# An antibody Fv against an Ignavibacteria monooxygenase

A binder at this site must cover a largely hydrophobic helix face while accommodating the charged side chains and exposed backbone of the neighbouring strands and loops. The target is an antibiotic biosynthesis monooxygenase from Ignavibacteria, possibly a single domain of it. All structures and outcomes here are computed, and none has been checked by experiment.

Target sequence: MNILRITALANPEKELELKQALKSALDKTSRFEGVKNCCCKSIFEENIFHVEQEWESSSSLQSYLNSKEFQFLIGAITVLGELIEQKIINATSVEEIQ

Starting Fv: VH: EVQLQESGPGLVKPSETLSLTCTVSGFSVSINVVSWVRQPPGKGLEWLGVMTGFGFIDYNSVFKSRLTISKDNSKNQVSLKLSSVTAADTAVYYCARVNTTINVPEYWGQGTLVTVSS VL: DIVLTQSPDSLAVSLGERATINCRASESLLRLGKNLLHWFQQKPGQPPKLLIYRASTRASGIPDRFSGSGSRTDFTLTISSLQAEDVAVYYCHQTLKSPRTFGGGTKVEIK

Predicted structure:
């Protein structure tokens, strides 16, 4: 399983606009073949947004990274804030604690 | 190869609208981030604004009431309009593609001088 | 607006000697371990060229005689051994807040 993790810092006074753009971007991502989960969490006082997407395969994630949908996400972050970090985490196993 | 080229009238009368076009090659304005920066003769750089191909725009608040940034995807162009110009708007105007990973203008046009004079 | 104050306004340095340029921000540019301060070089008749991003990382193709340092509000660009082609105006630039302002510039000349 491949996890895309992005940290974005909103410019002051752009927090709500970035939040709306990220919601739209995640809605677009949710329609991609091979995505298992998309979420965004924010710490409003710090203007920080954490985007996390779980992908079934490296090939499906790479298809997304070359897409207009990904460029929409990155472009919104670039204009309304700052892209602080983006990374791919390759998990060999995932277990739920029962 | 990434290239940007500014074009415009060169001379604009006070109170009129300055209108510039940035024509790009090697990338698409429909999906990339373009910024406008100006430089009055003999002076420093002044950031005007930034736009994505998807319609997100941020203007320098000093100019926001007079400034419009727009795009034309079919011509692969970004445009700048600055209304009600004065002599203080005389400058070299640059467009630049922003590197979205580090959020800085990285590929710049050569710039075009606009002189505001009667 | 974040004001970037550069010093000196101009600097004359002998070939092969060290040039030091300072930039002071009106508020901290440090966010999540990153300093959102960048350096540009502008030669006469040319557009600005990126030298250093995020305070200390050299852009691709920039000689290692250029280095950046500092954090929060105080930043320095250093040219360790000035070459003739380094005659230019140097600008700091911040991307933390809109408007994304530039410093006033520092002109570097050969003494």
């Amino acid at each position: 399983m491949n996890i895309l993790r992005i940290t974005a810092l909103a410019n002051p006074e752009k927090e709500l606009e970035l939040k709306q753009a990220l919601k739209s971007a995640l809605d677009k991502t949710s329609r991609f073949e091979g995505v298992k989960n998309c979420c965004c969490k924010s710490i409003f006082e710090e203007n920080i947004f954490h985007v996390e997407q779980e992908w079934e395969s490296s090939s499906s994630l790479q298809s997304y990274l070359n897409s207009k949908e990904f460029q929409f996400l990155i472009g919104a972050i670039t204009v309304l804030g700052e892209l602080i970090e983006q990374k791919i985490i390759n998990a060999t196993s995932v277990e739920e604690i029962q | 190869e990434v290239q940007l080229q500014e074009s415009g009238p060169g001379l604009v009368k006070p109170s009129e609208t300055l209108s510039l076009t940035c024509t790009v090659s090697g990338f698409s304005v429909s999906i990339n981030v373009v910024s406008w920066v100006r430089q009055p003769p003999g002076k420093g750089l002044e950031w005007l604004g930034v736009m994505t191909g998807f319609g997100f725009i941020d203007y320098n608040s000093v100019f926001k009431s007079r400034l419009t940034i727009s795009k034309d995807n079919s011509k692969n162009q970004v445009s700048l309009k600055l209304s009600s110009v004065t002599a203080a708007d005389t400058a070299v105007y640059y467009c630049a593609r922003v590197n979205t990973t580090i959020n800085v203008p990285e590929y710049w046009g050569q710039g075009t001088l606009v002189t505001v004079s009667s | 607006d974040i004001v970037l104050t550069q010093s000196p306004d101009s600097l004359a340095v002998s070939l092969g000697e060290r040039a030091t340029i300072n930039c002071r921000a009106s508020e901290s540019l440090l966010r999540l371990g990153k300093n959102l301060l960048h350096w540009f070089q502008q030669k006469p008749g040319q557009p600005p060229k990126l030298l250093i991003y995020r305070a200390s990382t050299r852009a691709s193709g920039i000689p290692d005689r250029f280095s950046g340092s500092g954090s929060r509000t105080d930043f320095t660009l250093t040219i360790s051994s000035l070459q003739a082609e380094d005659v230019a105006v140097y600008y700091c630039h911040q991307t933390l807040k809109s408007p994304r302002t530039f410093g006033g510039g520092t002109k570097v000349e050969i003494k």

H: and L: mark the antibody's heavy and light chains, each numbered sequentially, and unprefixed residues belong to the target. Each trial mutates the template, meaning the best design so far, and is compared with it.

## Trial 1: H:V50W/H:F54A

H:V50W/H:F54A ranks far worse than the starting design, which remains the template. In CDR-H2, H:V50 rests against V79 and H:F54 against Q71 and F72. The variant has no reliable pose. Tryptophan may crowd V79 and alanine may leave the helix uncovered, but the two effects cannot be separated.

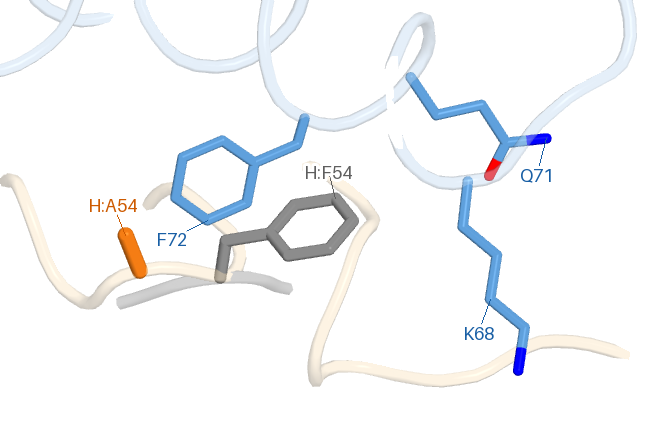
H:F54A beside K68, Q71 and F72, with the old side chain in gray, the new one in orange and target residues in blue. Each close-up shows one of several predicted models, with close polar atoms joined by dashes; only those that persist from model to model count as bonds in the text.

## Trial 2: H:N103R

With H:N103R the modelled interface deteriorates sharply, and the mutation is dropped. H:N103, in CDR-H3, hydrogen-bonds to the backbone of T78 and G81, and both packs against and hydrogen-bonds to E82. Arginine might seem a natural partner for that glutamate, yet no dependable pose emerges. A short amide probably fits this junction of helix and strand where a long cation cannot.

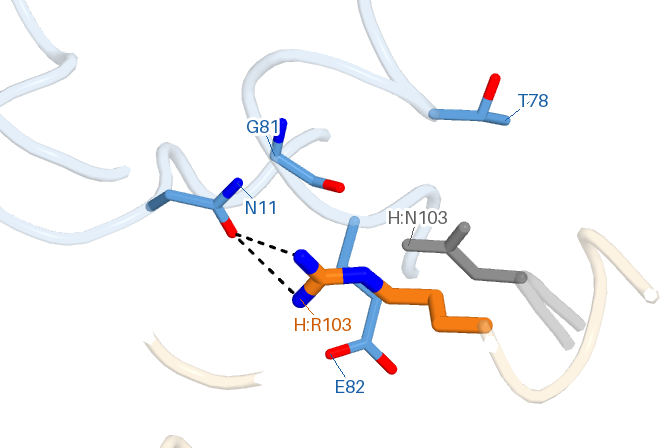
H:N103R with N11, T78, G81 and E82.

## Trial 3: H:I31T/H:V50I

H:I31T/H:V50I outperforms the template in silico and replaces it. In CDR-H1, H:I31 only grazes K68 and Q71, whereas threonine packs against both, plausibly because a small polar group suits these polar neighbours. H:I50 keeps the valine's contact with V79 and offers slightly more hydrocarbon. Either mutation could account for the gain.

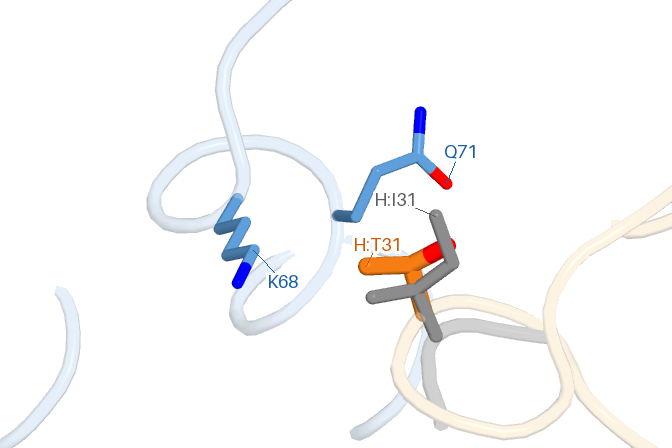
H:I31T with K68 and Q71.

## Trial 4: H:T100E

H:T100E is expected to be a weaker binder and is not kept. Like threonine, glutamate at this CDR-H3 position packs on I74 and T78, and it adds a hydrogen bond to the G75 backbone. Elsewhere, however, the salt bridge from L:R54 to E82 disappears. That loss, or the cost of holding a charge against a hydrophobic helix face, may outweigh the new bond.

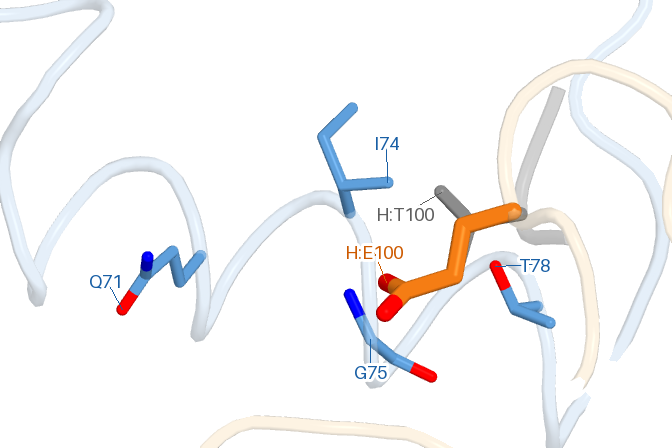
H:T100E with Q71, I74, G75 and T78.

## Trial 5: H:F54N/H:T100V

H:F54N/H:T100V underperforms heavily in silico, so the template stands. H:F54 spans K68, Q71 and F72 in the template, while asparagine reaches only F72. H:V100 retains the threonine's contacts with I74 and T78. Neighbouring packing also suffers: H:V33 loses T78, and H:F56 loses A21 and F72. Removing the ring may loosen the grip on the helix, though the missing threonine hydroxyl could matter too.

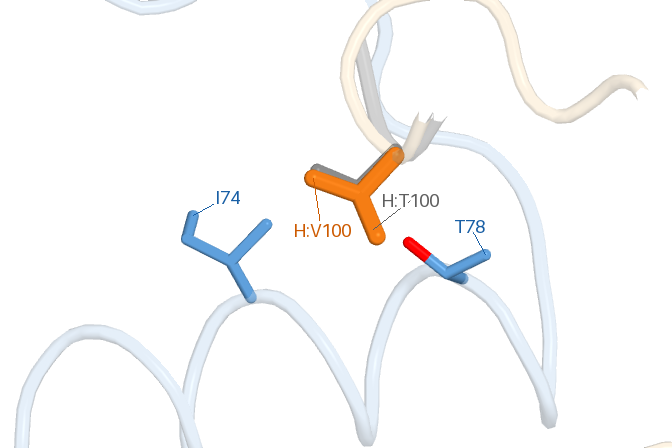
H:T100V with I74 and T78.

## Trial 6: L:L36I

The modelled interface improves with L:L36I, which is carried forward. This CDR-L1 residue packs against E82 both before and after, so the contacts do not explain the gain. Isoleucine is the same size as leucine but branches closer to the backbone, a shape that may sit better beside the glutamate.

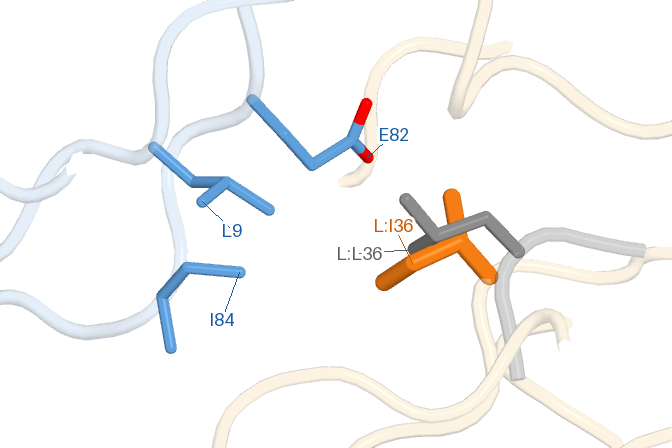
L:L36I with L9, E82 and I84.

## Trial 7: H:T52H

H:T52H ranks worse and is discarded. H:T52, in CDR-H2, lies against G75 and V79, and histidine touches only G75. H:T31 also loses its packing on K68 and the hydrogen bond it makes to Q71 in the current template. Glycine lets a binder approach the helix closely, so a bulky ring here may nudge the heavy-chain loops out of place.

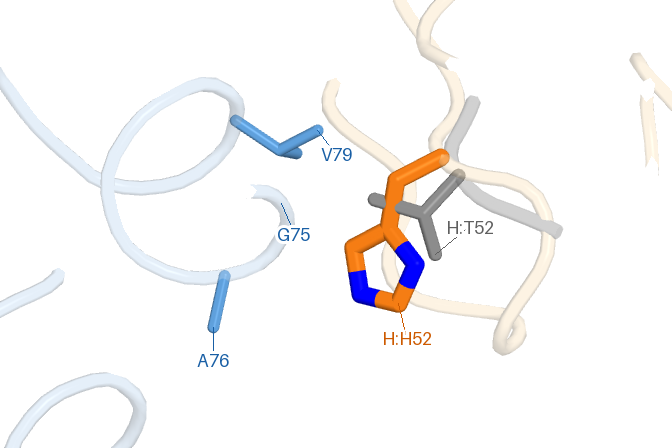
H:T52H with G75, A76 and V79.

## Trial 8: L:R54G/L:R100K

L:R54G/L:R100K is expected to be a much weaker binder, and neither mutation is retained. L:R54, in CDR-L2, forms a salt bridge with E82 and a hydrogen bond to the L83 backbone. L:R100, in CDR-L3, hydrogen-bonds to the T78 backbone. The variant cannot be placed with confidence. Glycine removes one side chain entirely, and lysine keeps the other's charge without its flat, hydrogen-bonding guanidinium group. Either change could be responsible.

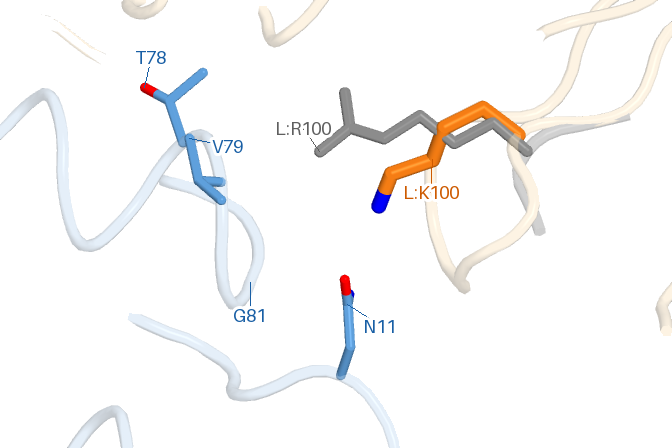
L:R100K, overlaid on the template's pose, with N11, T78, V79 and G81.

## Trial 9: H:T31Y/H:F54L

For H:T31Y/H:F54L, the modelled interface deteriorates markedly and the template is unchanged. Tyrosine packs on K68 and F72 but gives up the threonine's packing and hydrogen bond with Q71. Leucine keeps only F72 from the phenylalanine's contacts, and H:N103 loses its bond to the T78 backbone. Both mutated positions thus let go of Q71, which suggests that hydrophobic bulk alone does not reproduce the fit.

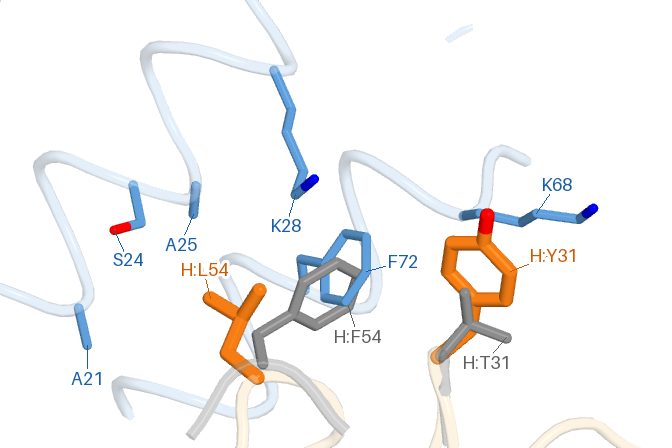
H:F54L and H:T31Y, with the old binder overlaid on the new pose, near A21, S24, A25, K28, K68 and F72.

## Trial 10: H:F56Y/H:N103Y

H:F56Y/H:N103Y ranks far below the template and is set aside. H:F56, in CDR-H2, occupies a hydrophobic patch formed by A21, F72, A76, V79 and L80, while H:N103 bonds to T78, G81 and E82. No trustworthy pose is found. A hydroxyl may be unwelcome in that patch, but trial 2 shows that replacing H:N103 can be enough to cause such a result.

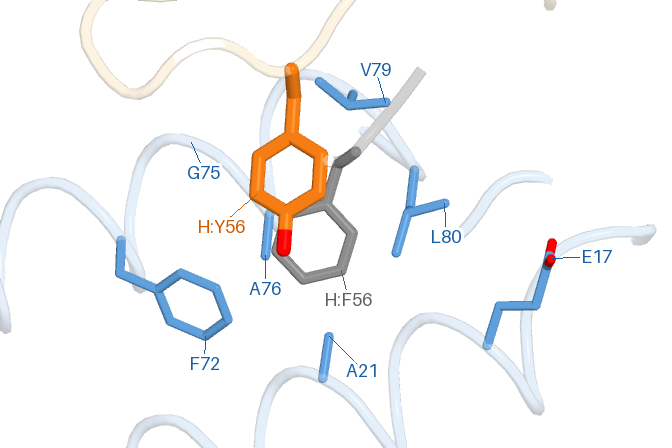
H:F56Y with E17, A21, F72, G75, A76, V79 and L80.

## Trial 11: L:K97R

L:K97R ranks about level with the template and is not adopted. Arginine in CDR-L3 preserves the lysine's packing on P12 and adds a salt bridge to E13. L:R31 gains a hydrogen bond to N47, while H:T31 loses its bond to Q71. These changes may cancel, or a salt bridge at the edge of the site may be worth little in competition with water.

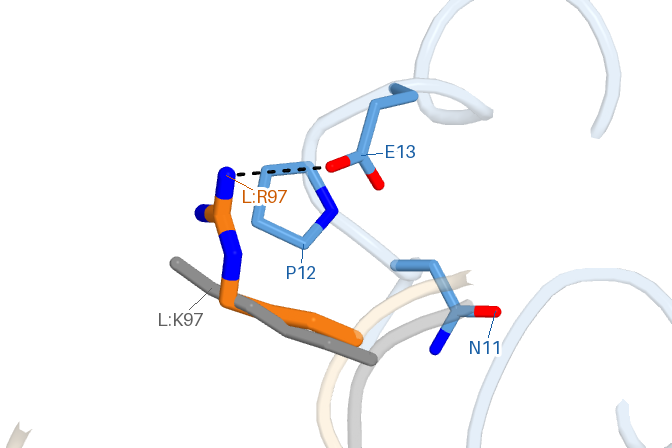
L:K97R with N11, P12 and E13.

## Trial 12: L:I36F

L:I36F underperforms in silico, so isoleucine stays. The ring extends the packing from E82 to I84, and H:D58 gains packing on K14. However, the hydrogen bonds from L:T95 to E82 and from H:T31 to Q71 are lost. The larger side chain probably disturbs the polar arrangement around E82, at a cost the extra contact does not repay.

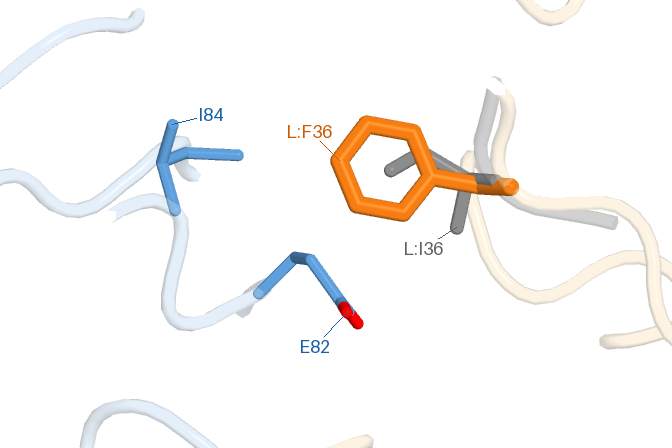
L:I36F with E82 and I84.

## Trial 13: H:T100I/L:K97R

H:T100I/L:K97R is expected to bind much more weakly and is rejected. H:I100 still packs on I74 and T78, L:R97 again touches P12 and pairs with E13, and the H:T31 bond to Q71 is again lost. Because L:K97R alone makes little difference, H:T100I is the likely cause, although the contacts do not show why. Alongside the glutamate and valine variants, this suggests a need for both threonine's small size and its hydroxyl.

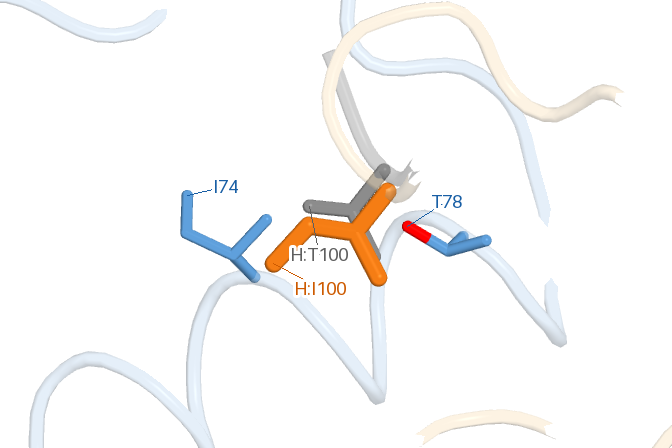
H:T100I with I74 and T78.

## Trial 14: H:F54W/H:N103H

H:F54W/H:N103H ranks far worse, leaving the template in place. The variant has no credible pose from which to read new contacts. Tryptophan may be too large for the phenylalanine's seat on K68, Q71 and F72, and histidine may miss the asparagine's bonds to T78, G81 and E82. Both are chemically related to the residues they replace, and the blame cannot be divided between them.

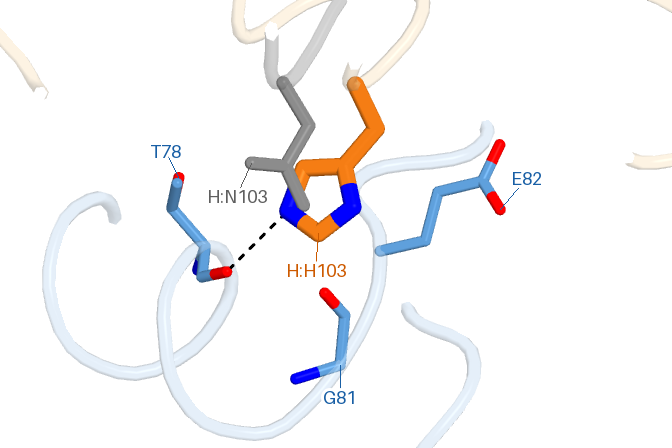
H:N103H with T78, G81 and E82.

## Trial 15: H:T52S/H:F56I

H:T52S/H:F56I outperforms the template in silico and succeeds it. Serine keeps G75 and releases V79, so losing V79 is unlikely to explain the histidine result in trial 7 on its own. H:I56 keeps A76, V79 and L80 but no longer reaches A21 or F72. The shrinking contacts do not explain the gain, and neither mutation is tested alone. Smaller side chains may let CDR-H2 settle more comfortably on the helix.

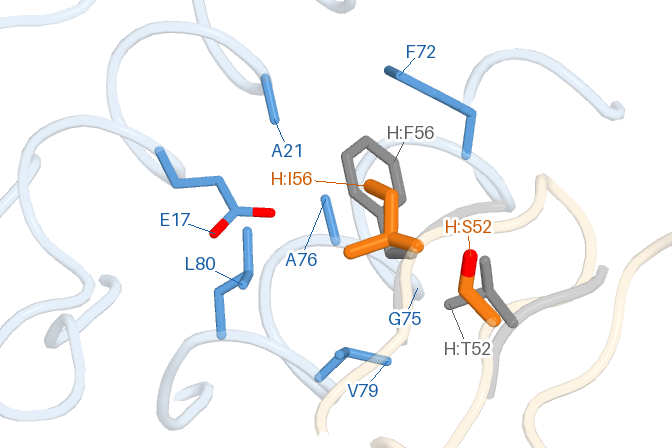
H:F56I and H:T52S with E17, A21, F72, G75, A76, V79 and L80.

## The best design

The overall best carries H:I31T/H:V50I/H:T52S/H:F56I/L:L36I. It ranks far better than the start, and its interface is predicted with confidence.

Final Fv: VH: EVQLQESGPGLVKPSETLSLTCTVSGFSVSTNVVSWVRQPPGKGLEWLGIMSGFGIIDYNSVFKSRLTISKDNSKNQVSLKLSSVTAADTAVYYCARVNTTINVPEYWGQGTLVTVSS VL: DIVLTQSPDSLAVSLGERATINCRASESLLRLGKNILHWFQQKPGQPPKLLIYRASTRASGIPDRFSGSGSRTDFTLTISSLQAEDVAVYYCHQTLKSPRTFGGGTKVEIK

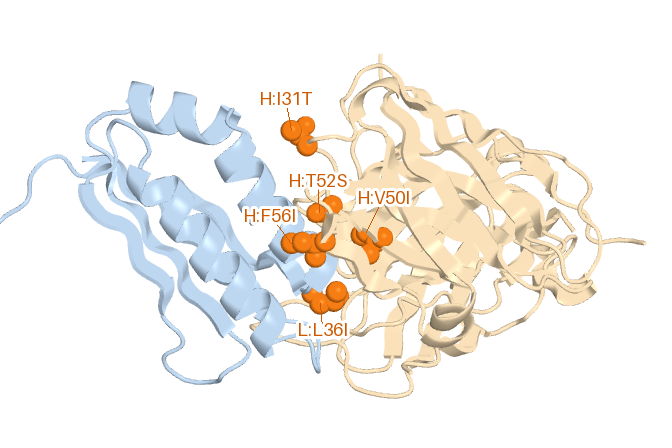
The final complex, with the target in pale blue, the binder in pale orange and side chains that differ from the start as orange spheres.

## What this target wants from a binder

Along the helix, the predictions favor modest side chains that fit closely. Aliphatic H:I50 and H:I56 together cover A76, V79 and L80, small H:S52 faces G75, and H:T31 meets Q71, though these four arrived in pairs. H:V33 rests on T78, and threonine is preferred at H:100, against I74 and T78. Phenylalanine appears best at H:54, across K68, Q71 and F72, although every replacement came with another mutation.

Around E82 and the nearby backbone, the predictions favor keeping the polar network: the short amide of H:N103, the hydroxyl of L:T95 and the arginines L:R54 and L:R100. Isoleucine beside E82 at L:36 is the only gain traced to a single mutation. The pairing of H:D58 with K14 and the packing of CDR-L1 on L9, I48 and I84 persist but are untested.

The models argue against larger residues at H:103, rings at H:52 or L:36, and acidic or purely aliphatic replacements at H:100. Added contacts are a poor guide by themselves, since a new salt bridge, hydrogen bond or patch of packing can leave predicted binding unchanged or weaker.